# A nanobody against a Rhodococcus MarR family regulator

The target was a MarR family winged helix-turn-helix transcriptional regulator from Rhodococcus.

Target sequence: MQLLDIHHRLGLEHRTLTRTIDSALRRHGLTHAKFEILDALVSATTAMAIVPLATKLQRHWTTTSSTVERLEAQGLVTRNKNPDNRRQSLVETTARGRAVYSAAQQSLLTLIESP

Starting nanobody, numbered sequentially along the chain: QVQLVESGGGLVQAGGSLRLSCAASRSSIKFPVMGWYRQAPGKQRELVADIDSNGRTGYADSVKGRFTIARDNAKNTAYLQMNSLKPEDTAVYYCNALNEPNVAEELWGQGTQVTVSS

Predicted complex (target, then binder):
Amino acid sequence: MQLLDIHHRLGLEHRTLTRTIDSALRRHGLTHAKFEILDALVSATTAMAIVPLATKLQRHWTTTSSTVERLEAQGLVTRNKNPDNRRQSLVETTARGRAVYSAAQQSLLTLIESP
Amino acid sequence: QVQLVESGGGLVQAGGSLRLSCAASRSSIKFPVMGWYRQAPGKQRELVADIDSNGRTGYADSVKGRFTIARDNAKNTAYLQMNSLKPEDTAVYYCNALNEPNVAEELWGQGTQVTVSS
């Protein structure tokens, strides 16, 4: 029964960590999904279309599109038409989006350094 | 208390230009981000342009090539030069400044009306 005890303990620790991360992100107006998109866009340093962005995050494109729409409503990203393919929208961060991302990232780093 | 004061709005014919200014009431306070939003009747407030303290800018697709944002960090002032104005640019324009990267720490101006007649 030690394996079942270990599995249960890891489950409790996972749920606790998830709540802690969510709380830290919530103070910045973010969910985990929103933070992941901002992280991917900042790391890419270029505008990205929805499908490549969803592929990078290993998520369905419809979910990614919905989250991008919510980020756009917050003013954290913009969607602009691709000049090389006008059927496609490119996503990139705003100045606010980068500032919010940096503050959220620092909050998460503080959690790691203060267990 | 720091306040943002917009100026430069008004009535202009299509194809015309306006320059909006947004000044902070205290020049000693620095904002990492300043920006302009607009809201037309019956629509949601939308980002027009923003600029960080390093001068990196962002624009909504609908205004790219026509609007230019700039800032004077010494005066804590942001400017929006609006050229080639269209009737669909008609809205109340709000200045926004982010005191910290936390949404709860942002400031909004009272808004200035821009009306573009055809």
């Amino acid at each position: 029964m030690q394996l079942l005890d270990i599995h249960h303990r890891l489950g409790l620790e996972h749920r606790t960590l998830t709540r802690t991360i969510d709380s830290a992100l919530r103070r910045h107006g973010l969910t985990h999904a929103k933070f992941e998109i901002l992280d991917a866009l900042v790391s890419a340093t270029t505008a990205m279309a929805i499908v490549p962005l969803a592929t990078k995050l290993q998520r369905h494109w419809t979910t990614t599109s919905s989250t991008v729409e919510r980020l756009e409503a917050q003013g954290l990203v913009t969607r602009n038409k691709n000049p090389d393919n006008r059927r496609q929208s490119l996503v990139e961060t705003t100045a606010r989006g980068r500032a919010v991302y940096s503050a959220a990232q620092q909050s998460l780093l503080t959690l790691i350094e203060s267990p | 208390q720091v306040q943002l004061v917009e100026s430069g709005g008004g009535l202009v014919q299509a194809g015309g230009s306006l320059r909006l200014s947004c000044a902070a009431s205290r020049s000693s306070i620095k904002f990492p981000v300043m920006g302009w939003y607009r809201q037309a009747p019956g629509k949601q407030r939308e980002l027009v342009a923003d600029i960080d303290s390093n001068g990196r800018t962002g624009y909504a697709d609908s205004v790219k090539g026509r609007f230019t944002i700039a800032r004077d960090n010494a005066k804590n002032t942001a400017y929006l030069q609006m050229n080639s104005l269209k009737p669909e640019d008609t809205a109340v324009y709000y200045c926004n400044a982010l005191n910290e990267p936390n949404v709860a720490e942002e400031l909004w101006g009272q808004g200035t009306q821009v009306t573009v007649s055809s």

All structures and outcomes here are model predictions, untested by experiment.

## CDR contacts along the target helix

Trial 1, V33L+D52G, gave a large predicted loss. In the template (the best design so far), binder V33 packed against target A95 and R96, and D52 in CDR2 formed a salt bridge with target R98. The variant could not be docked reliably. Glycine removed the charge and leucine may have crowded the helix, but their effects could not be separated.

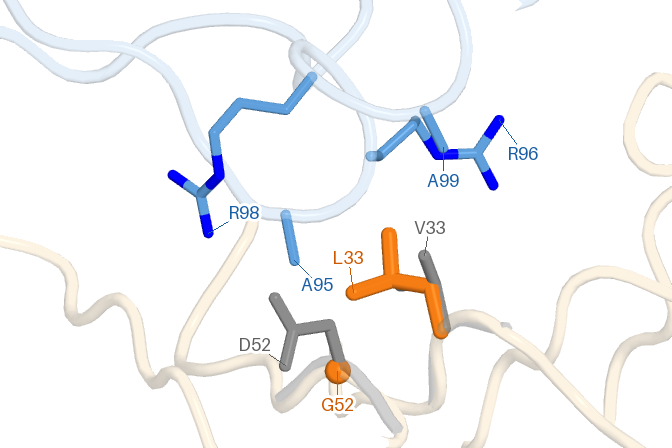
V33L+D52G laid onto the template's pose near target A95, R96 and R98, with old side chains gray, new ones orange and target residues blue. In every panel, a dashed line is a polar contact in that particular model; the description keeps to bonds found in a majority of the models.

Trial 2, L98K+E106K, was far inferior by the score. Both CDR3 residues had met target R96, the leucine by packing and the glutamate through a salt bridge. No dependable pose emerged, plausibly because two lysines would repel that arginine.

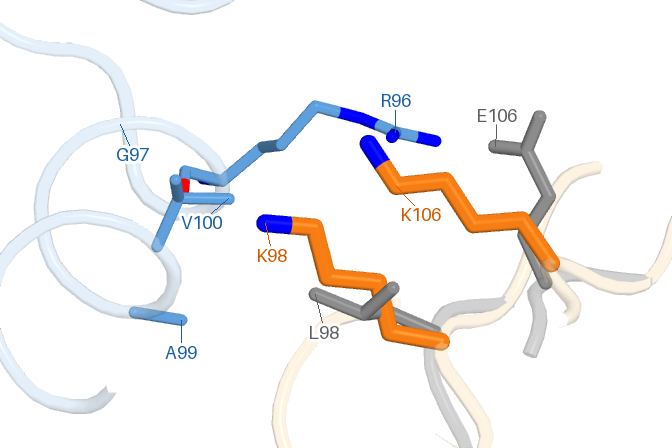
L98K+E106K on the template's pose, near target R96 and A99.

Trial 3, F31N+P101R+A104L+E106D, produced a large predicted gain and became the template. Binder position 31 had no stable contact before or after, and R101 gave up the proline's packing on target A99 and A103. The unchanged binder V103 took over those alanines, L104 reached target R27, and the shorter D106 kept the salt bridge to target R96. CDR3 may have settled into a better fit, though no single substitution could be credited.

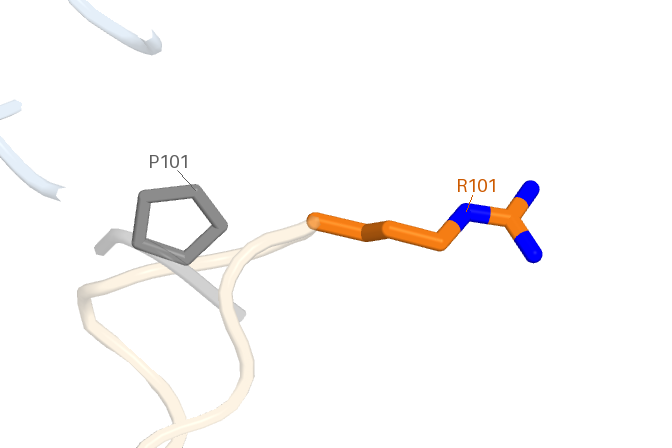
P101R, with the old binder laid onto the new pose and no target residue close enough to draw.

## CDR2 and target residues 94 to 98

For trial 4, D52L+R56N, the predicted effect was strongly negative, and the binding mode became uncertain. Binder R56 had packed against target R98 despite their like charges. Removing that repulsion might have helped, but the variant also gave up the packing and D52's salt bridge to the same arginine.

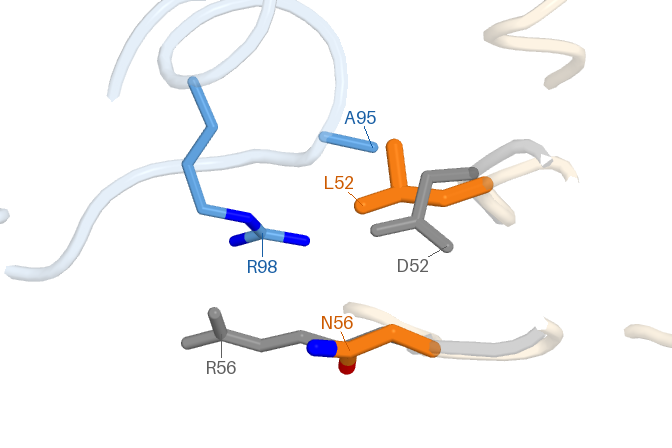
D52L+R56N on the template's pose, beside target A95 and R98.

Trial 5, D50L+Y59F+V103L+D106Y, brought a large predicted loss, with no reliable pose. Binder D50 had hydrogen-bonded to the backbone of target A95 and R96, which a leucine side chain cannot do, and tyrosine could not replace D106's salt bridge. Binder Y59 had only grazed target T78 and N80, while V103 had rested on target A99, V100 and A103. Losing two acids was a plausible cause.

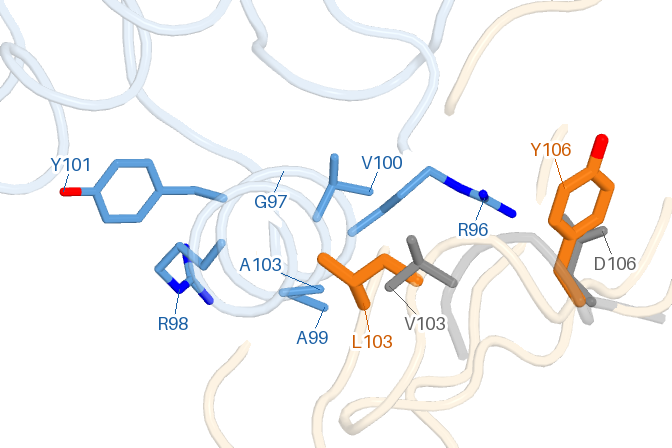
V103L+D106Y on the template's pose, near target R96, A99, V100 and A103.

Trial 6, D50V+I51L, was also far inferior by the score and could not be placed with confidence. Binder I51 had only brushed target A95, so suspicion fell on the loss of D50's hydrogen bonds. Backbone NH groups at the start of a helix lack their usual partners, and aspartate is well suited to them.

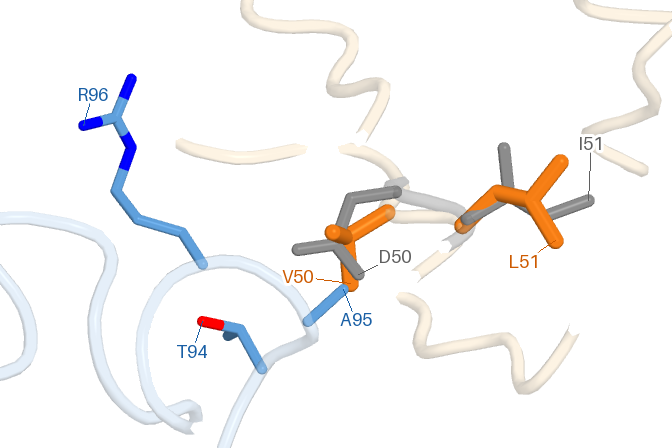
D50V+I51L on the template's pose, beside target T94, A95 and R96.

Trial 7, N54L+G58S+N99P, yielded a predicted gain and was carried forward. Binder positions 54 and 99 made no lasting contact in either form. S58 packed against T94, in a target loop, where glycine had offered no side chain, while binder V103 lost its contact with target A99. The added packing may have helped, as may changes in the binder's loop shapes.

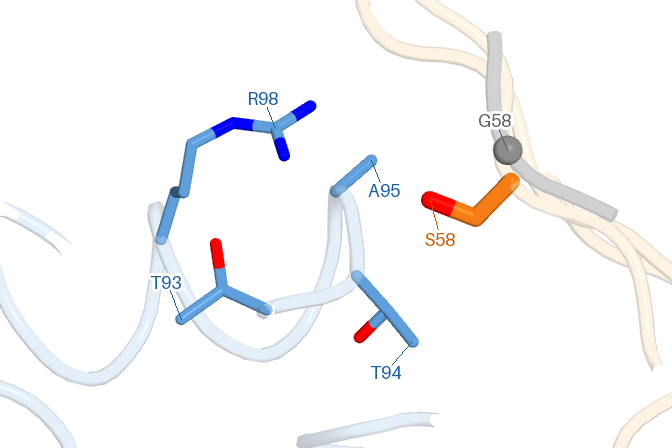
G58S beside target T93, T94 and A95.

The predicted effect of trial 8, D50S+D52E+R56S, was strongly negative, leaving no trustworthy pose. Glutamate kept the charge that binder D52 had offered target R98, but with a longer reach. The serines replaced D50's backbone-binding carboxylate and R56's packing on target R98. Keeping one acid in this patch was not enough.

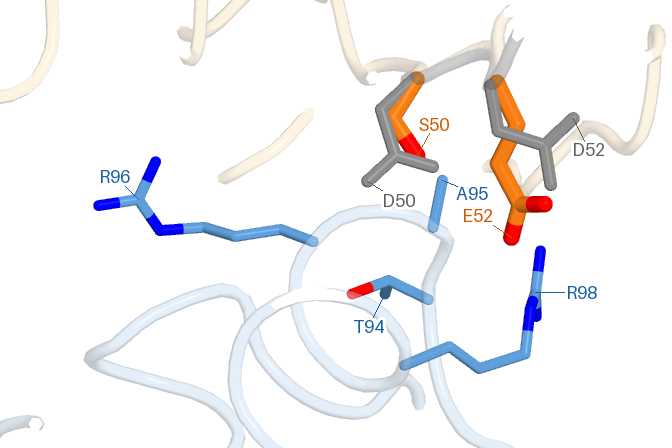
D52E+D50S on the template's pose, near target A95, R96 and R98.

Trial 9, V33Y+D52V+R56W, led to a large predicted loss and an unresolved binding mode. Aromatic rings replaced binder V33, which had lain against target A95, and R56, which had lain against target R98. Such rings can stack on arginine, but here they may have been too bulky, and valine removed D52's salt bridge.

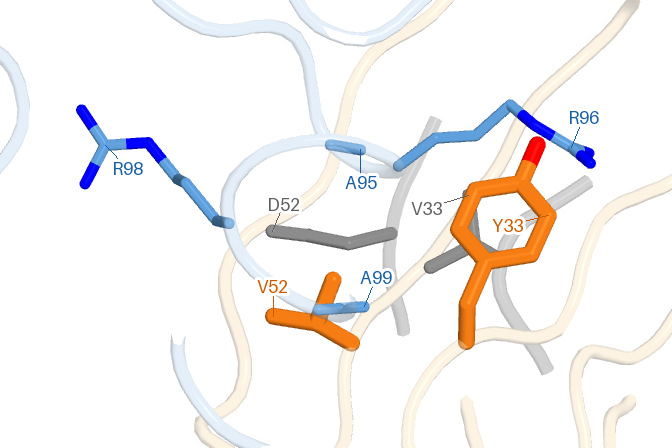
V33Y+D52V near target A95, R96 and R98.

## The acidic contacts and their neighbors

Trial 10, D50L+R56K+L104I+D106G, was far inferior by the score, with no credible pose. Two substitutions were conservative: those at binder R56, beside target R98, and L104, then against target R27 and H28. The others removed D50's backbone hydrogen bonds and D106's salt bridge to target R96, making them the likelier causes.

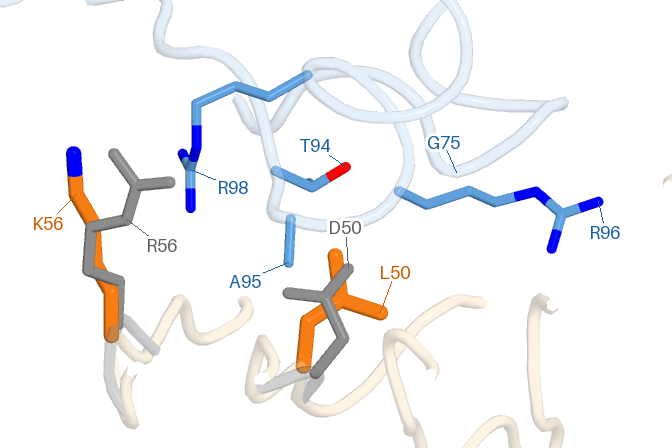
D50L+R56K on the template's pose, near target A95, R96 and R98.

With trial 11, D52N+R56L, came another large predicted loss. Asparagine resembles aspartate in size but cannot form binder D52's salt bridge to target R98, and leucine is shorter than the R56 that had packed there. The model found no firm placement, consistent with a need for the acid, the arginine or both.

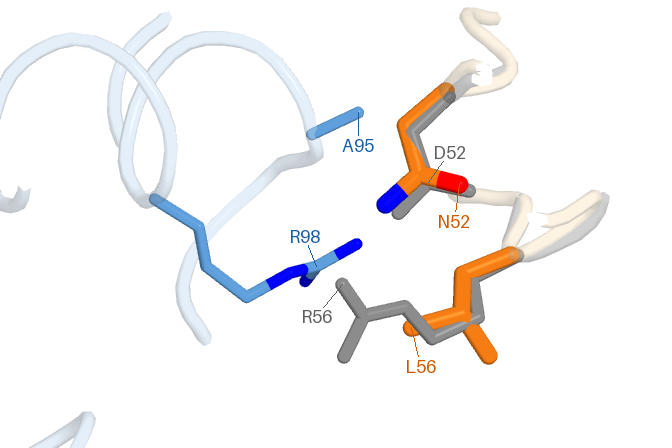
R56L+D52N on the template's pose, beside target A95 and R98.

Trial 12, D52T+Y59N+L104H, had a strongly negative predicted effect and no reliable pose. It altered binder Y59's faint contact with target T78 and N80, and L104's packing on target R27 and H28. It also removed the salt bridge to target R98, this time with binder R56 intact, strengthening the case that D52 mattered.

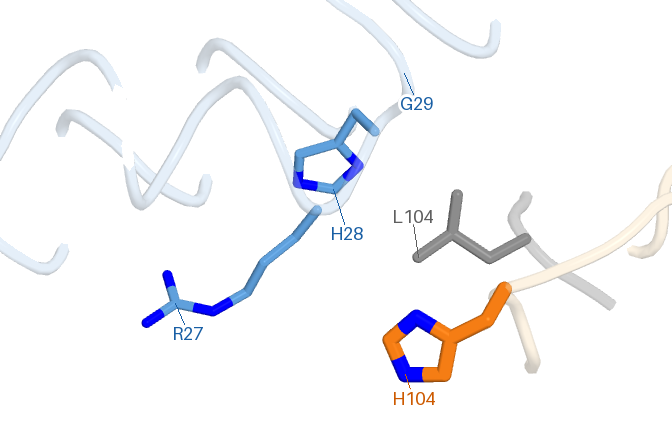
L104H on the template's pose, near target R27, H28 and G29.

## CDR1, CDR3 and the partners of target R96

Trial 13, P32Y+P99N, was superior by the score and became the template, restoring the original binder N99. Neither position touched the target consistently, before or after. Elsewhere, binder D52 gained packing on target A95, and V103 traded target V100 for A99. Replacing two prolines may have let the loops adjust, but the contacts did not clearly explain the gain.

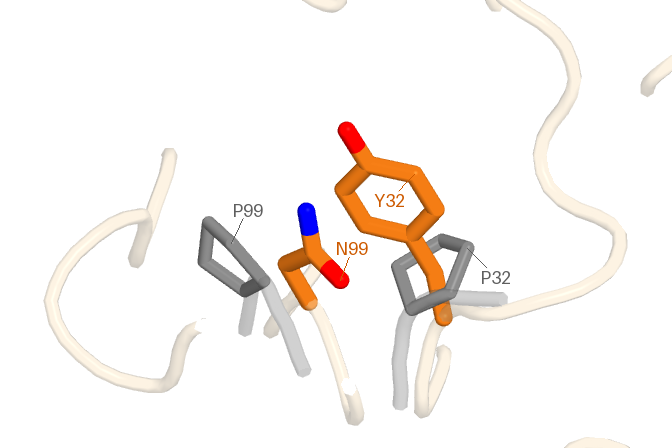
P99N+P32Y, with no target residue close enough to draw.

Trial 14, N96Y+V103Y+D106Q, gave a predicted loss. Binder Y103 added a hydrogen bond to target H28 and broader packing, and binder S58, Y59 and D61 gained hydrogen bonds to target T93 or N80. However, binder Y96 only grazed target R96, where asparagine had hydrogen-bonded, and Q106 reduced the salt bridge to a hydrogen bond. Binder D52 also lost its packing on target A95. The added contacts apparently did not compensate for poorer pairing with target R96.

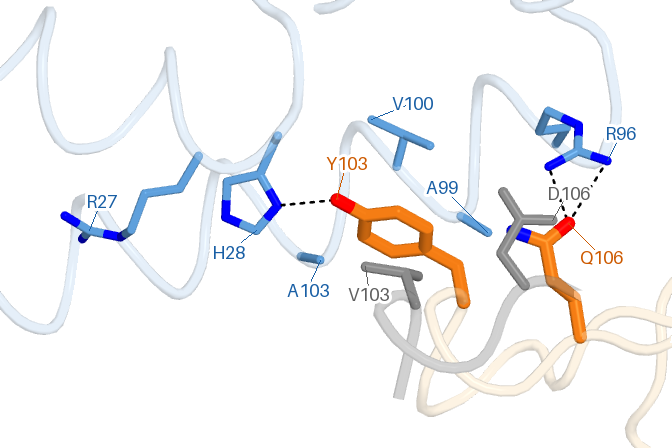
V103Y+D106Q near target H28, R96, A99, V100 and A103.

Trial 15, V33T+D50A+Y59W+L98I, was far inferior by the score, and its pose was uncertain. It changed binder V33's packing on target A95, L98's packing on target R96 and the marginal Y59 contact. Alanine also removed D50's hydrogen bonds to the target backbone, a defect shared with earlier losses.

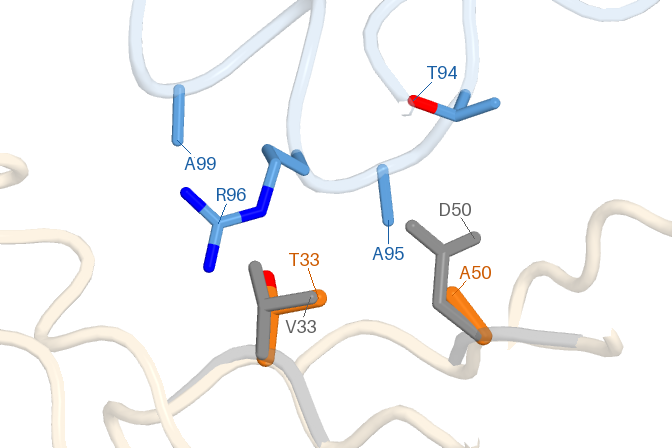
D50A+V33T on the template's pose, near target T94, A95 and R96.

For trial 16, S58G+D106S, the predicted loss was large. Binder G58 no longer packed on target T94, and S106 offered target R96 a hydrogen bond in place of a salt bridge. Binder D52 lost its packing on target A95, while V103 regained target V100. Since earlier templates had tolerated G58, the missing charge probably contributed, although it was not tested alone.

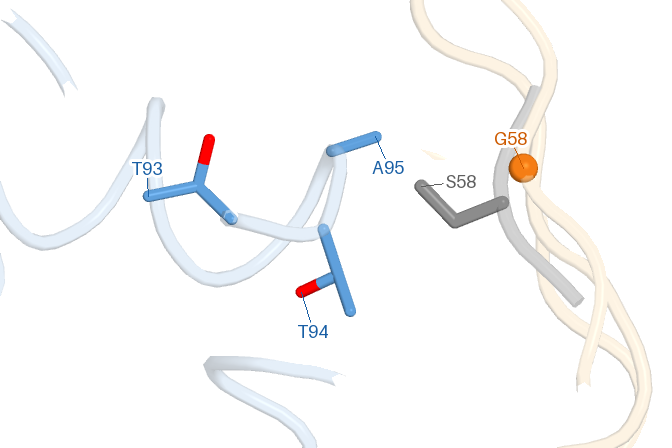
S58G beside target T93, T94 and A95.

The predicted effect of trial 17, D50L+Y59T+N96L+D106Q, was strongly negative. Besides changing the lightly engaged binder Y59, it replaced three partners of target R96: D50 at its backbone, the hydrogen-bonding binder N96 and the salt-bridging D106. No convincing pose remained, as might be expected after stripping so much polar pairing.

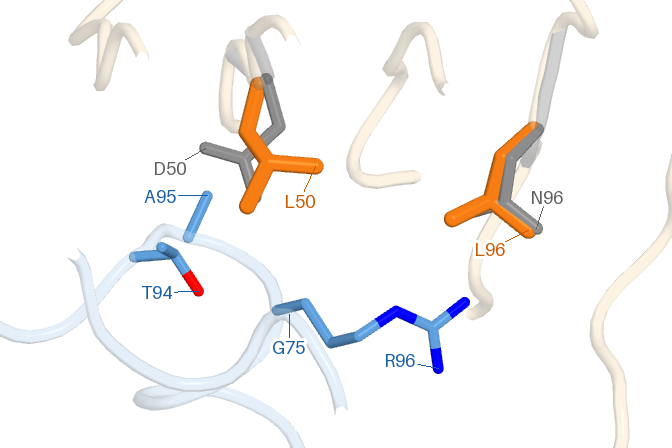
D50L+N96L on the template's pose, near target T94, A95 and R96.

## The rim of the interface

Trial 18, Y32F+L54R+G55L, left the score essentially unchanged, and the template was kept. None of these binder positions held a stable target contact before or after, which probably explained their tolerance of changes in size and charge.

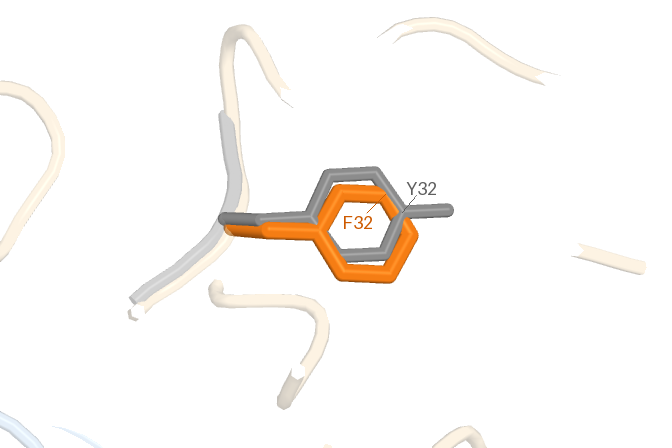
Y32F, with no target residue close enough to draw.

Trial 19, K30R+S58A+L104D, was predicted to be neutral and was not adopted. Binder A58 packed on target T94 as serine had, suggesting that the hydroxyl was dispensable, and binder D50 also picked up T94. Binder position 30 made no steady contact in either form. Nor did position 104, whose earlier packing had already lapsed in this template.

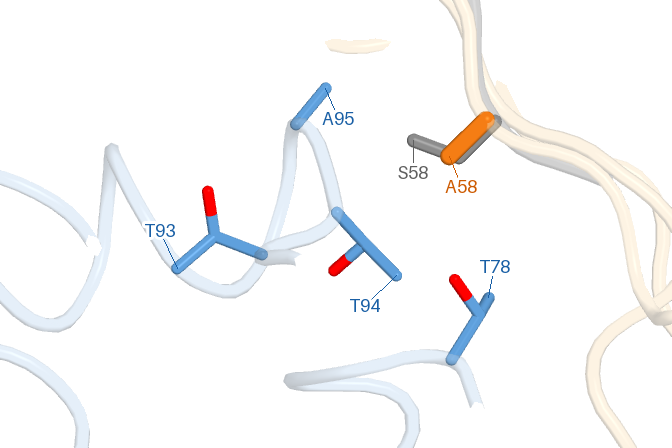
S58A near target T78, T93, T94 and A95.

## What the target wants from a binder

The best design came from trial 13 and was far superior to the start by the score, with a confidently modelled interface. It carried F31N+P32Y+N54L+G58S+P101R+A104L+E106D.

Final sequence: QVQLVESGGGLVQAGGSLRLSCAASRSSIKNYVMGWYRQAPGKQRELVADIDSLGRTSYADSVKGRFTIARDNAKNTAYLQMNSLKPEDTAVYYCNALNERNVLEDLWGQGTQVTVSS

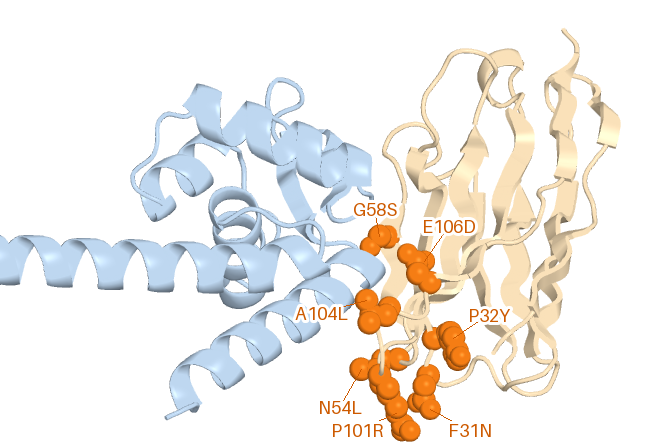
The whole final complex, with the target pale blue, the binder pale orange and side chains that differ from the start as orange spheres.

The predictions favor a binder built around target A95, R96 and R98. They favor aspartate at binder position 50 for the helix backbone, aspartate at 52 for target R98, and an acid at 106 for target R96. That arginine also takes hydrogen bonds from binder Y37 and N96 and packing from binder L98.

Around this core, they favor modest side chains: binder V33 against target A95, V103 against target A99 and A103, and serine or alanine at 58 against target T94. Framework L47 and D61 add contacts with target T94 and N80, respectively, though neither was varied. Binder R56 packs on target R98 despite its charge, but was only ever changed alongside D50 or D52, so its own value is unknown.

The predictions argue against removing any of the three acids, placing lysines beside target R96, or trading its polar partners for extra packing. Positions without steady contacts, such as binder 30, 32, 54 and 55, appear to allow more freedom. Because every trial combined substitutions, these preferences are inferences from recurring patterns.